# Designing a minibinder for a MoaD/ThiS family protein

The target is a bacterial MoaD/ThiS family protein.

Target sequence: MMRLTIKLFGPQAAAAACDTVEVELDDDKATCRDLRLALAQACPAVAQTLDASRFAVNCELVDEDHPVEARDEIALIGMVSGG

Starting binder: SEAERVIGEAKEFAEEAMREVEDHEGGRAFVMEKQQMVEHMAEKLKRLMREAAEGDEEALEELRELLEKFKRLFEEFKREFEEKLEEIERERRQ

This is the structural model for those sequences.
């Protein structure tokens, strides 16, 4: 079990009413794909916009297969207008 | 400091860029992504500056590397934004 803190910005932070969300993942080879699922469960307020958002890991925009580790600084980047 | 100055310049540029594209959905999406990356990197730069001021030599090294990356991304943002404006202008003329 590792605990990750995900930084939120803009409309997603507003929808969640917080700037960060903590999620827990199994230590074993977790990826951003796993993180996306865990984030949707931990913060339903952003679940609808997650598919249109990207993760930044240590200030790099990454794809779904990118591994995540306990020390990573992670942000959810991108906006999906209600449009 | 140089980091604070560059952060301020990037934030001001992103705010101005958002106003220039406020009536174009694709333009807003483009600028929003860049603005959020600027905010994310700025938060890390500020933390590293604080840690370096407390004597953390690894933080000082990370700060230097991240600041150089930030400057390059800011220059790229400016270039890509000019291209985005030209694209929008062409759409409006058609």
């Amino acid at each position: 079990m590792m605990r990750l803190t995900i930084k939120l910005f803009g409309p997603q932070a507003a929808a969640a009413a917080c700037d960060t969300v903590e999620v827990e993942l199994d230590d074993d080879k977790a990826t951003c794909r796993d993180l996306r699922l865990a984030l949707a469960q931990a913060c339903p307020a952003v679940a609808q916009t997650l598919d249109a958002s990207r993760f930044a890991v240590n200030c790099e925009l990454v794809d779904e297969d990118h591994p995540v580790e306990a020390r990573d600084e992670i942000a959810l980047i991108g906006m999906v207008s209600g449009g | 400091s140089e980091a604070e100055r560059v952060i301020g310049e990037a934030k001001e540029f992103a705010e101005e860029a958002m106003r220039e594209v406020e009536d174009h959905e694709g333009g807003r999406a483009f600028v929003m992504e860049k603005q959020q990356m600027v905010e994310h990197m700025a938060e890390k730069l500020k933390r590293l500056m604080r840690e370096a001021a407390e004597g953390d030599e690894e933080a000082l090294e990370e700060l230097r590397e991240l600041l150089e990356k930030f400057k390059r991304l800011f220059e790229e943002f400016k270039r890509e934004f000019e291209e985005k404006l030209e694209e929008i202008e062409r759409e409006r003329r058609q």

All structures and outcomes here are a model's predictions, plausible but never verified by measurement.

## The second and third helices

Q: The binder's E43, on its second helix, forms a salt bridge with the target's K7. Does E43->F make a better binder?

A: No, it is predicted to be a far poorer one. The model finds no convincing pose, probably because phenylalanine cannot supply the negative charge that pairs with the lysine.

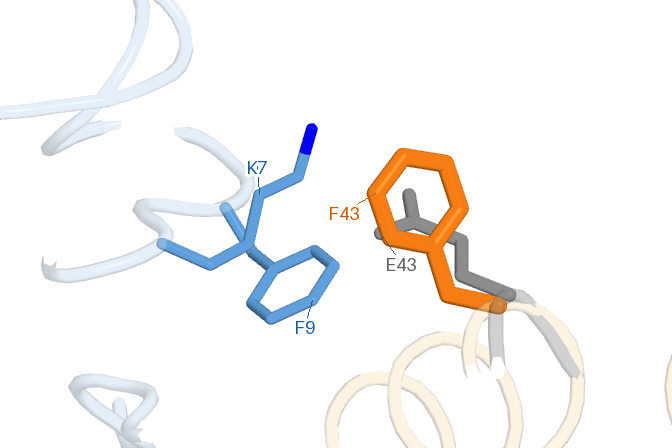
E43->F overlaid on the incumbent's pose near the target's K7 and F9, with the old side chain gray, the new one orange and target residues blue. Throughout, dashed lines are the polar contacts of just the one model drawn; some don't hold up in repeat predictions, and the text doesn't count them.

Q: The binder's H24 sits in a loop with no stable target contact, while M32 grazes the target's M79. Is binding impaired by H24->N + M32->Q?

A: No, predicted binding is preserved. N24 stays clear, and Q32 only brushes the target's G78, M79 and V80, so little seems gained or lost. The starting design remains the incumbent.

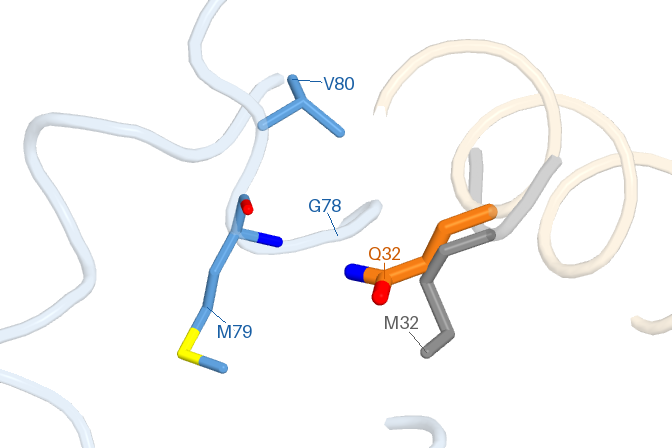
M32->Q beside the target's G78, M79 and V80.

Q: The binder's K44 touches the target's C59 and pairs with its E73. On the third helix, K69 pairs with the target's E60 and hydrogen-bonds to the C59 backbone. Does K44->H + K69->A bind more tightly?

A: No, computed binding is much weaker, with no reliable pose. Losing positive charge opposite the target's glutamates is a likely cause, though either replacement could be responsible.

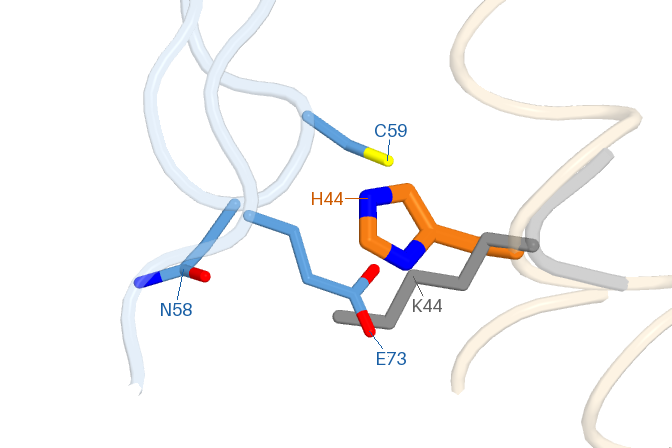
K44->H overlaid on the incumbent's pose near the target's N58, C59 and E73.

Q: Is K69->L alone, replacing the lysine that meets the target's C59 and E60, an improvement?

A: No, it is predicted to be far worse, and the model cannot settle on a pose. Leucine offers neither charge nor a side-chain hydrogen bond, suggesting that this spot needs a polar tip.

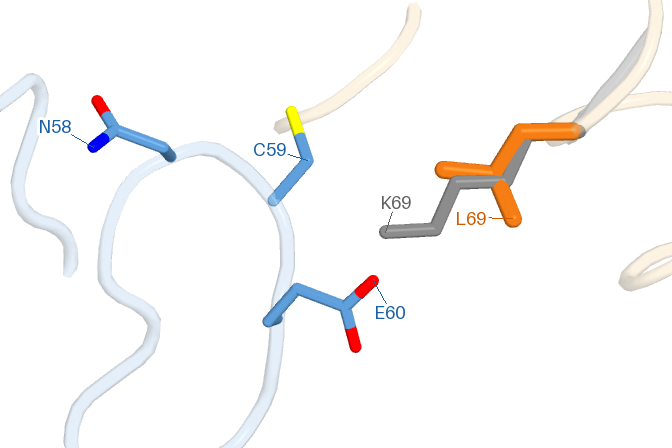
K69->L overlaid on the incumbent's pose near the target's N58, C59 and E60.

## The hydrophobic patch and its surroundings

Q: The binder's M37 lies against the target's A56, C59, L61 and I77. Is binding impaired by M37->E?

A: Yes, severely, according to the model, which loses confidence in the pose. Burying a carboxylate on this nonpolar surface would strip away its water with no partner to compensate.

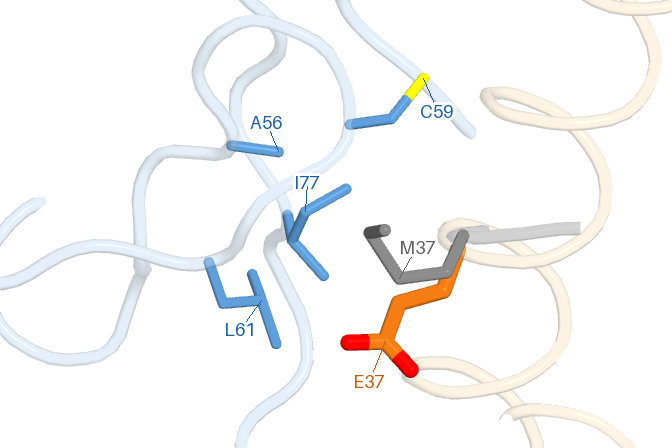
M37->E with the target's A56, C59, L61 and I77.

Q: Does M37->F + K69->I, changing both that methionine and the lysine facing the target's E60, tighten binding?

A: No, binding is expected to be much weaker, with no trustworthy pose. Isoleucine probably shares leucine's drawback at 69, so this says little about phenylalanine at 37.

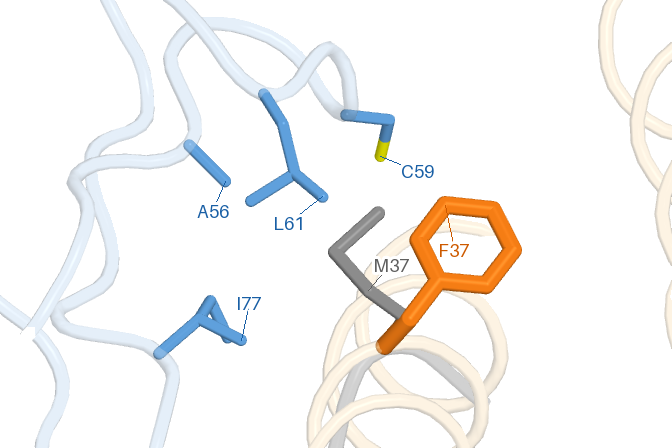
M37->F overlaid on the incumbent's pose near the target's A56, C59, L61 and I77.

Q: The binder's E61 and E80, on the third helix, make no lasting contact with the target. Is E61->A + E80->L a better binder?

A: Yes, it is predicted to be better and becomes the incumbent. Neither new residue engages the target, so contacts do not explain the gain. Alanine and leucine suit helices, and the pair removes negative charge, but either explanation is speculative.

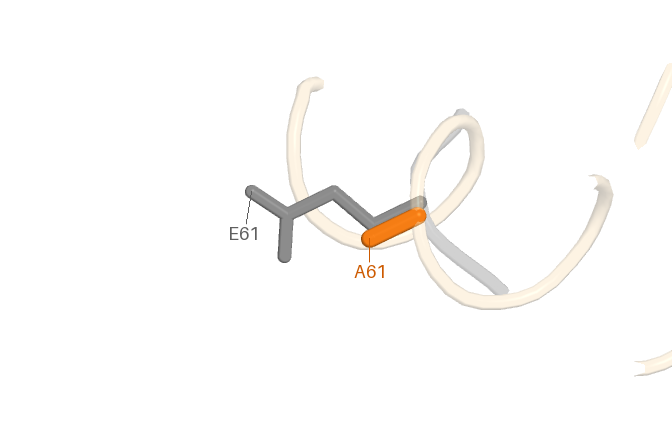
E61->A, with no target residue close enough to be drawn.

Q: The binder's L66 rests on the target's C59, and K69 reaches its C59 and E60. Is binding impaired by L66->M + K69->Y?

A: Yes, predicted binding falls sharply, and no dependable pose emerges. This fits the earlier losses of positive charge at 69, although M66 may contribute.

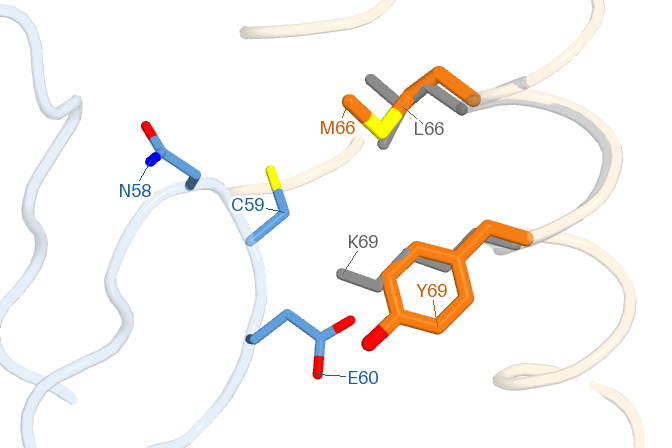
L66->M + K69->Y overlaid on the incumbent's pose near the target's N58, C59 and E60.

Q: The binder's H40 sits against the target's F9, C59 and A75. Does H40->L bind more tightly?

A: Yes, much more tightly in the model, and it becomes the incumbent. L40 touches the same residues, and a nonpolar side chain probably suits them better than a polar imidazole. The gain comes even though the binder's M37 loses the target's C59, K44 stops packing against E73, and K69 loses its backbone hydrogen bond.

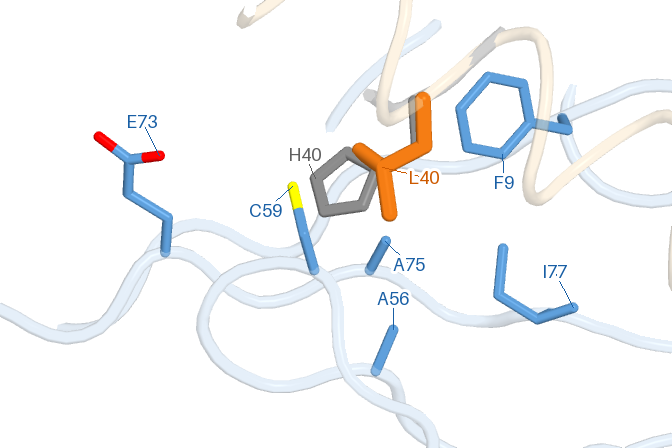
H40->L among the target's F9, A56, C59, E73, A75 and I77.

Q: The binder's E33 forms a salt bridge with the target's R54 and touches its L61 and I77, while L40 covers its F9, C59 and A75. Is E33->H + L40->K a better binder?

A: No, it is predicted to be far poorer, with no credible pose. One replacement removes the arginine's partner and the other puts charge on a greasy surface. Either might be enough.

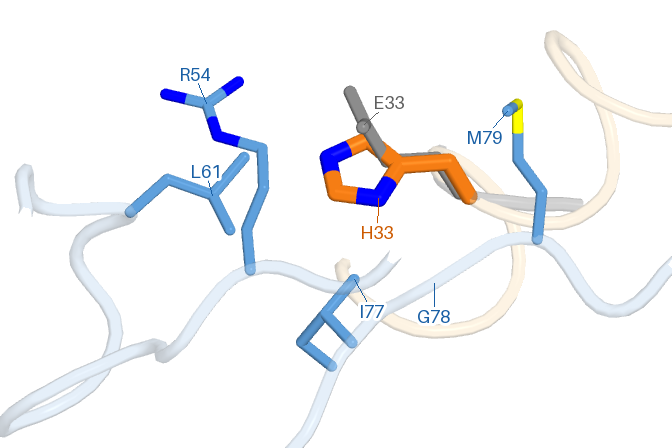
E33->H overlaid on the incumbent's pose near the target's R54, L61, I77, G78 and M79.

## Around the target's C-terminal stretch

Q: The binder's R28 just skims the target's G82. Is binding impaired by R28->K?

A: No, modelled binding holds steady. K28 has no persistent target contact, suggesting that the arginine's touch matters little. The incumbent stays.

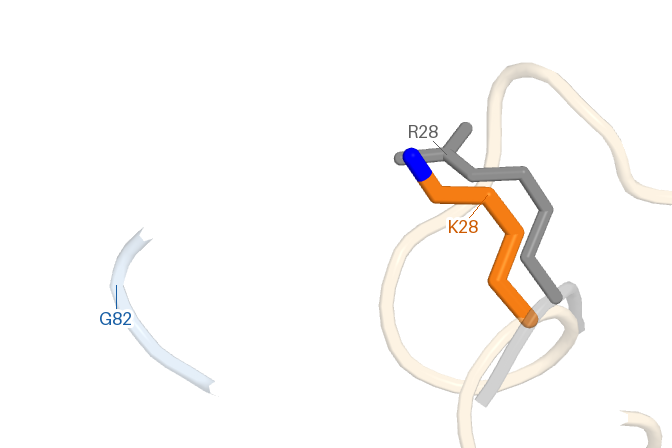
R28->K near the target's G82.

Q: The binder's Q36 lies on the target's F9 and I77 and hydrogen-bonds to the G78 backbone. Does Q36->D bind more tightly?

A: No, predicted binding is essentially unchanged, and Q36 is kept. D36 retains those contacts, hydrogen bond included, which may explain the tolerance. The binder's M32 gains packing against the target's G78 and M79, while M37 loses A56.

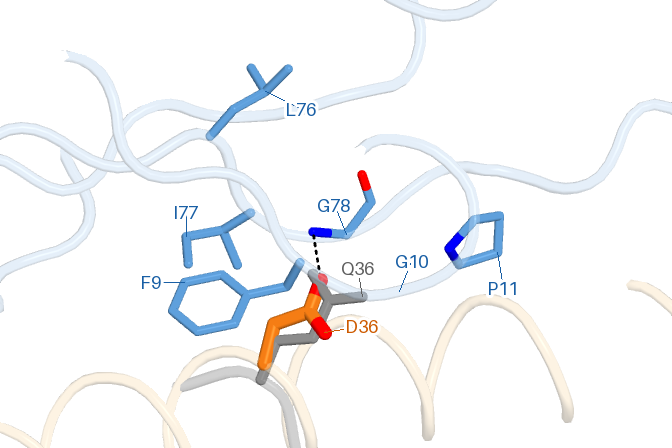
Q36->D with the target's F9, G10, P11, L76, I77 and G78.

Q: The binder's M37 now covers the target's A56, L61 and I77. Is M37->R an improvement?

A: No, it is computed to be a poorer binder. R37 still touches the target's L61 and I77 but loses A56, and the binder's E33 lets go of the target's R54 and L61. Arginine's long stem may partly imitate methionine, while its charge seems ill suited to the patch.

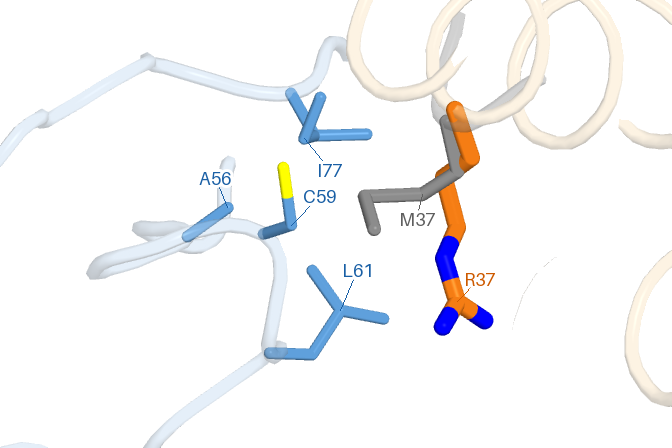
M37->R against the target's A56, C59, L61 and I77.

Q: In the incumbent, M32 touches the target's P11, and K69 pairs with its E60. Is binding impaired by M32->Y + K69->R?

A: Not at all: predicted binding is enhanced, and this variant becomes the incumbent. Y32 lies across the target's G78, M79 and V80, while R69 trades the salt bridge for hydrogen bonds to the N58 and C59 backbone. The binder's Q36 gains packing on the target's G78, and M37 regains C59 as L66 leaves it. Both a broad ring and arginine's hydrogen-bond donors could help, but their shares cannot be separated.

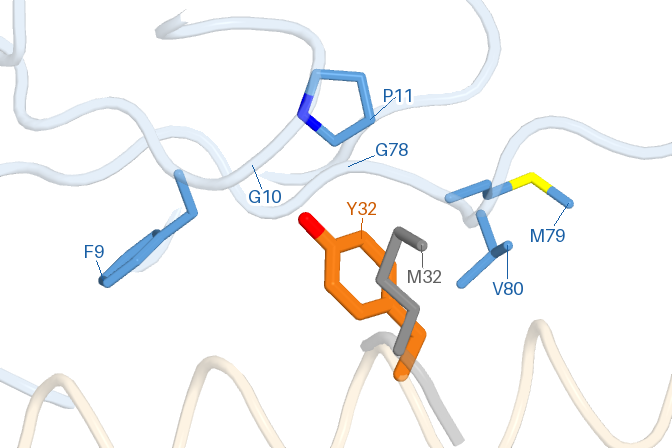
M32->Y with the target's F9, G10, P11, G78, M79 and V80.

## Along the second helix

Q: The binder's M37 contacts the target's A56, C59, L61 and I77, and E39 leans on its F9. Does M37->F + E39->R bind more tightly?

A: No, predicted binding is much weaker. F37 shifts onto the target's C59, E60 and L61, R39 makes no stable contact, and Q36 loses its hold on the target's G78. A rigid ring may fit worse than flexible methionine, though R39 could also be to blame.

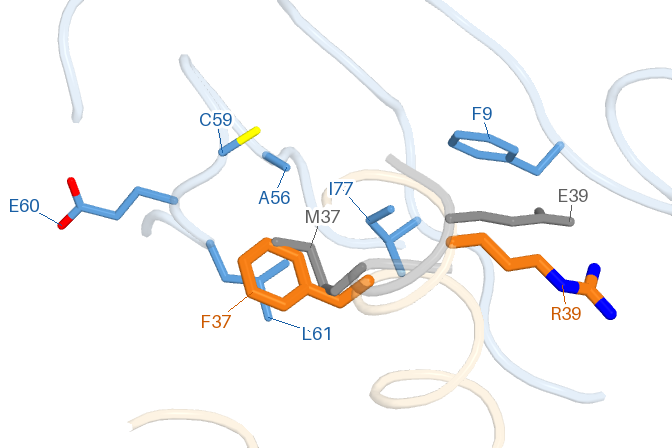
M37->F + E39->R near the target's F9, A56, C59, E60, L61 and I77.

Q: The binder's E33 meets the target's R54 and L61, and K44 meets its C59 and E73. Is E33->D + K44->G a better binder?

A: No, the model rates it far poorer and cannot place it with confidence. Aspartate may be too short to reach the arginine, while glycine removes a salt bridge and tends to destabilize helices. Neither effect is isolated.

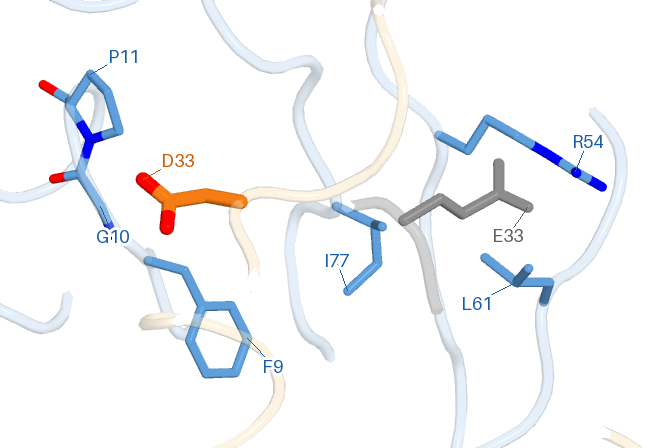
E33->D overlaid on the incumbent's pose near the target's F9, G10, P11, R54, L61 and I77.

Q: The binder's Y32 covers the target's G78, M79 and V80, while K44 touches its C59 and E73. Is binding impaired by Y32->M + K44->N?

A: Yes, it is predicted to be impaired. M32 keeps only the target's M79, and N44 only C59. The binder's L66 regains C59, but Q36 stops packing on G78 and M37 loses A56. Reduced coverage, the missing salt bridge or both probably account for the drop.

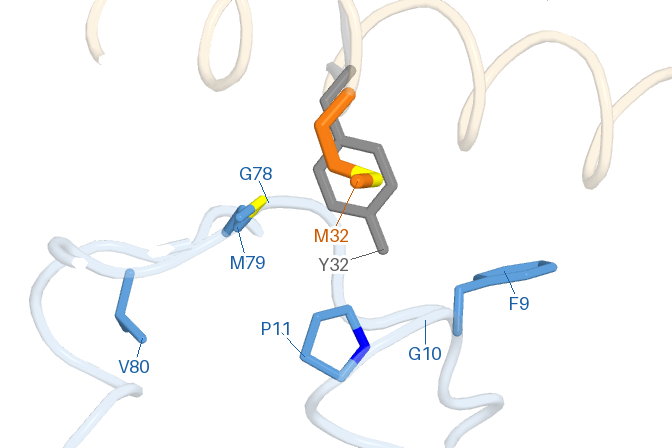
Y32->M beside the target's F9, G10, P11, G78, M79 and V80.

Q: The binder's E39 rests on the target's F9. Does E39->Q bind more tightly?

A: No, computed binding is about the same, so E39 stays. Q39 makes the same contact, suggesting that shape matters more here than negative charge.

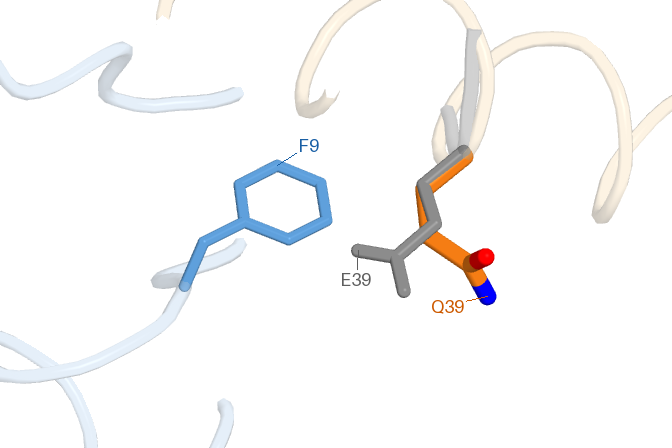
E39->Q beside the target's F9.

Q: The binder's E33 and E43 form salt bridges with the target's R54 and K7, respectively. Is E33->K + E43->I a better binder?

A: No, it is predicted to be far poorer, with no convincing pose. K33 would face a like charge, and I43 cannot pair with lysine, echoing E43->F. Both may contribute.

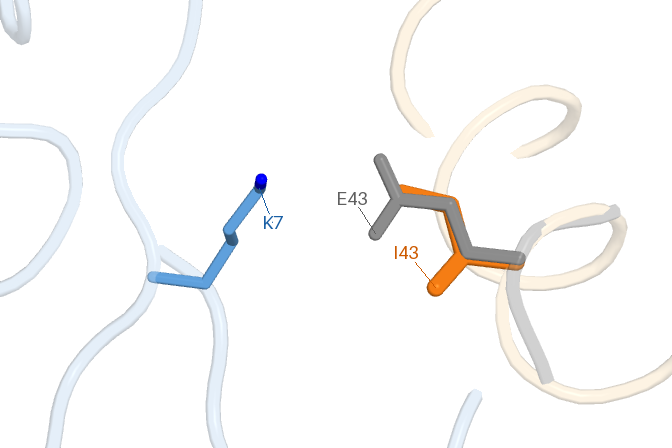
E43->I overlaid on the incumbent's pose near the target's K7.

## What this target wants

The best design carries M32->Y + H40->L + E61->A + K69->R + E80->L. It is predicted to bind far better than the start, with a confidently modelled interface.

Final binder: SEAERVIGEAKEFAEEAMREVEDHEGGRAFVYEKQQMVELMAEKLKRLMREAAEGDEEALAELRELLERFKRLFEEFKRLFEEKLEEIERERRQ

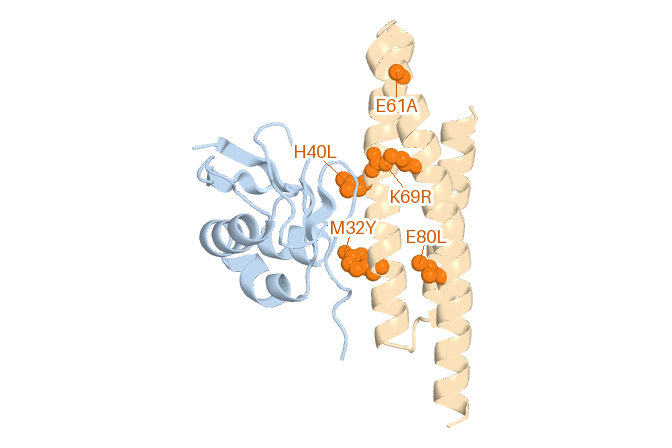
The final complex, with the target pale blue, the binder pale orange and side chains that differ from the start as orange spheres.

The predictions favor a nonpolar center on the binder's second helix: leucine at 40 against the target's F9, C59 and A75, and methionine at 37 against its A56, C59, L61 and I77. The binder's M41 also touches C59, though it goes untested.

Around that center, they favor complementary charges: the binder's E33 opposite the target's R54, E43 opposite K7, and K44 and the untested R47 opposite E73. Binder position 69 appears to need a long, positively charged hydrogen-bond donor near the target's N58, C59 and E60. Arginine there, together with tyrosine at 32 over the target's G78 to V80, is the preferred pairing. Binder positions 36 and 39 tolerate the similar polar side chains tried.

The predictions argue against charge at 37 and against hydrophobic side chains at 43 or 69. With less certainty, because the replacements come in pairs, they also discourage phenylalanine at 37, lysine at 40, and giving up E33 or K44.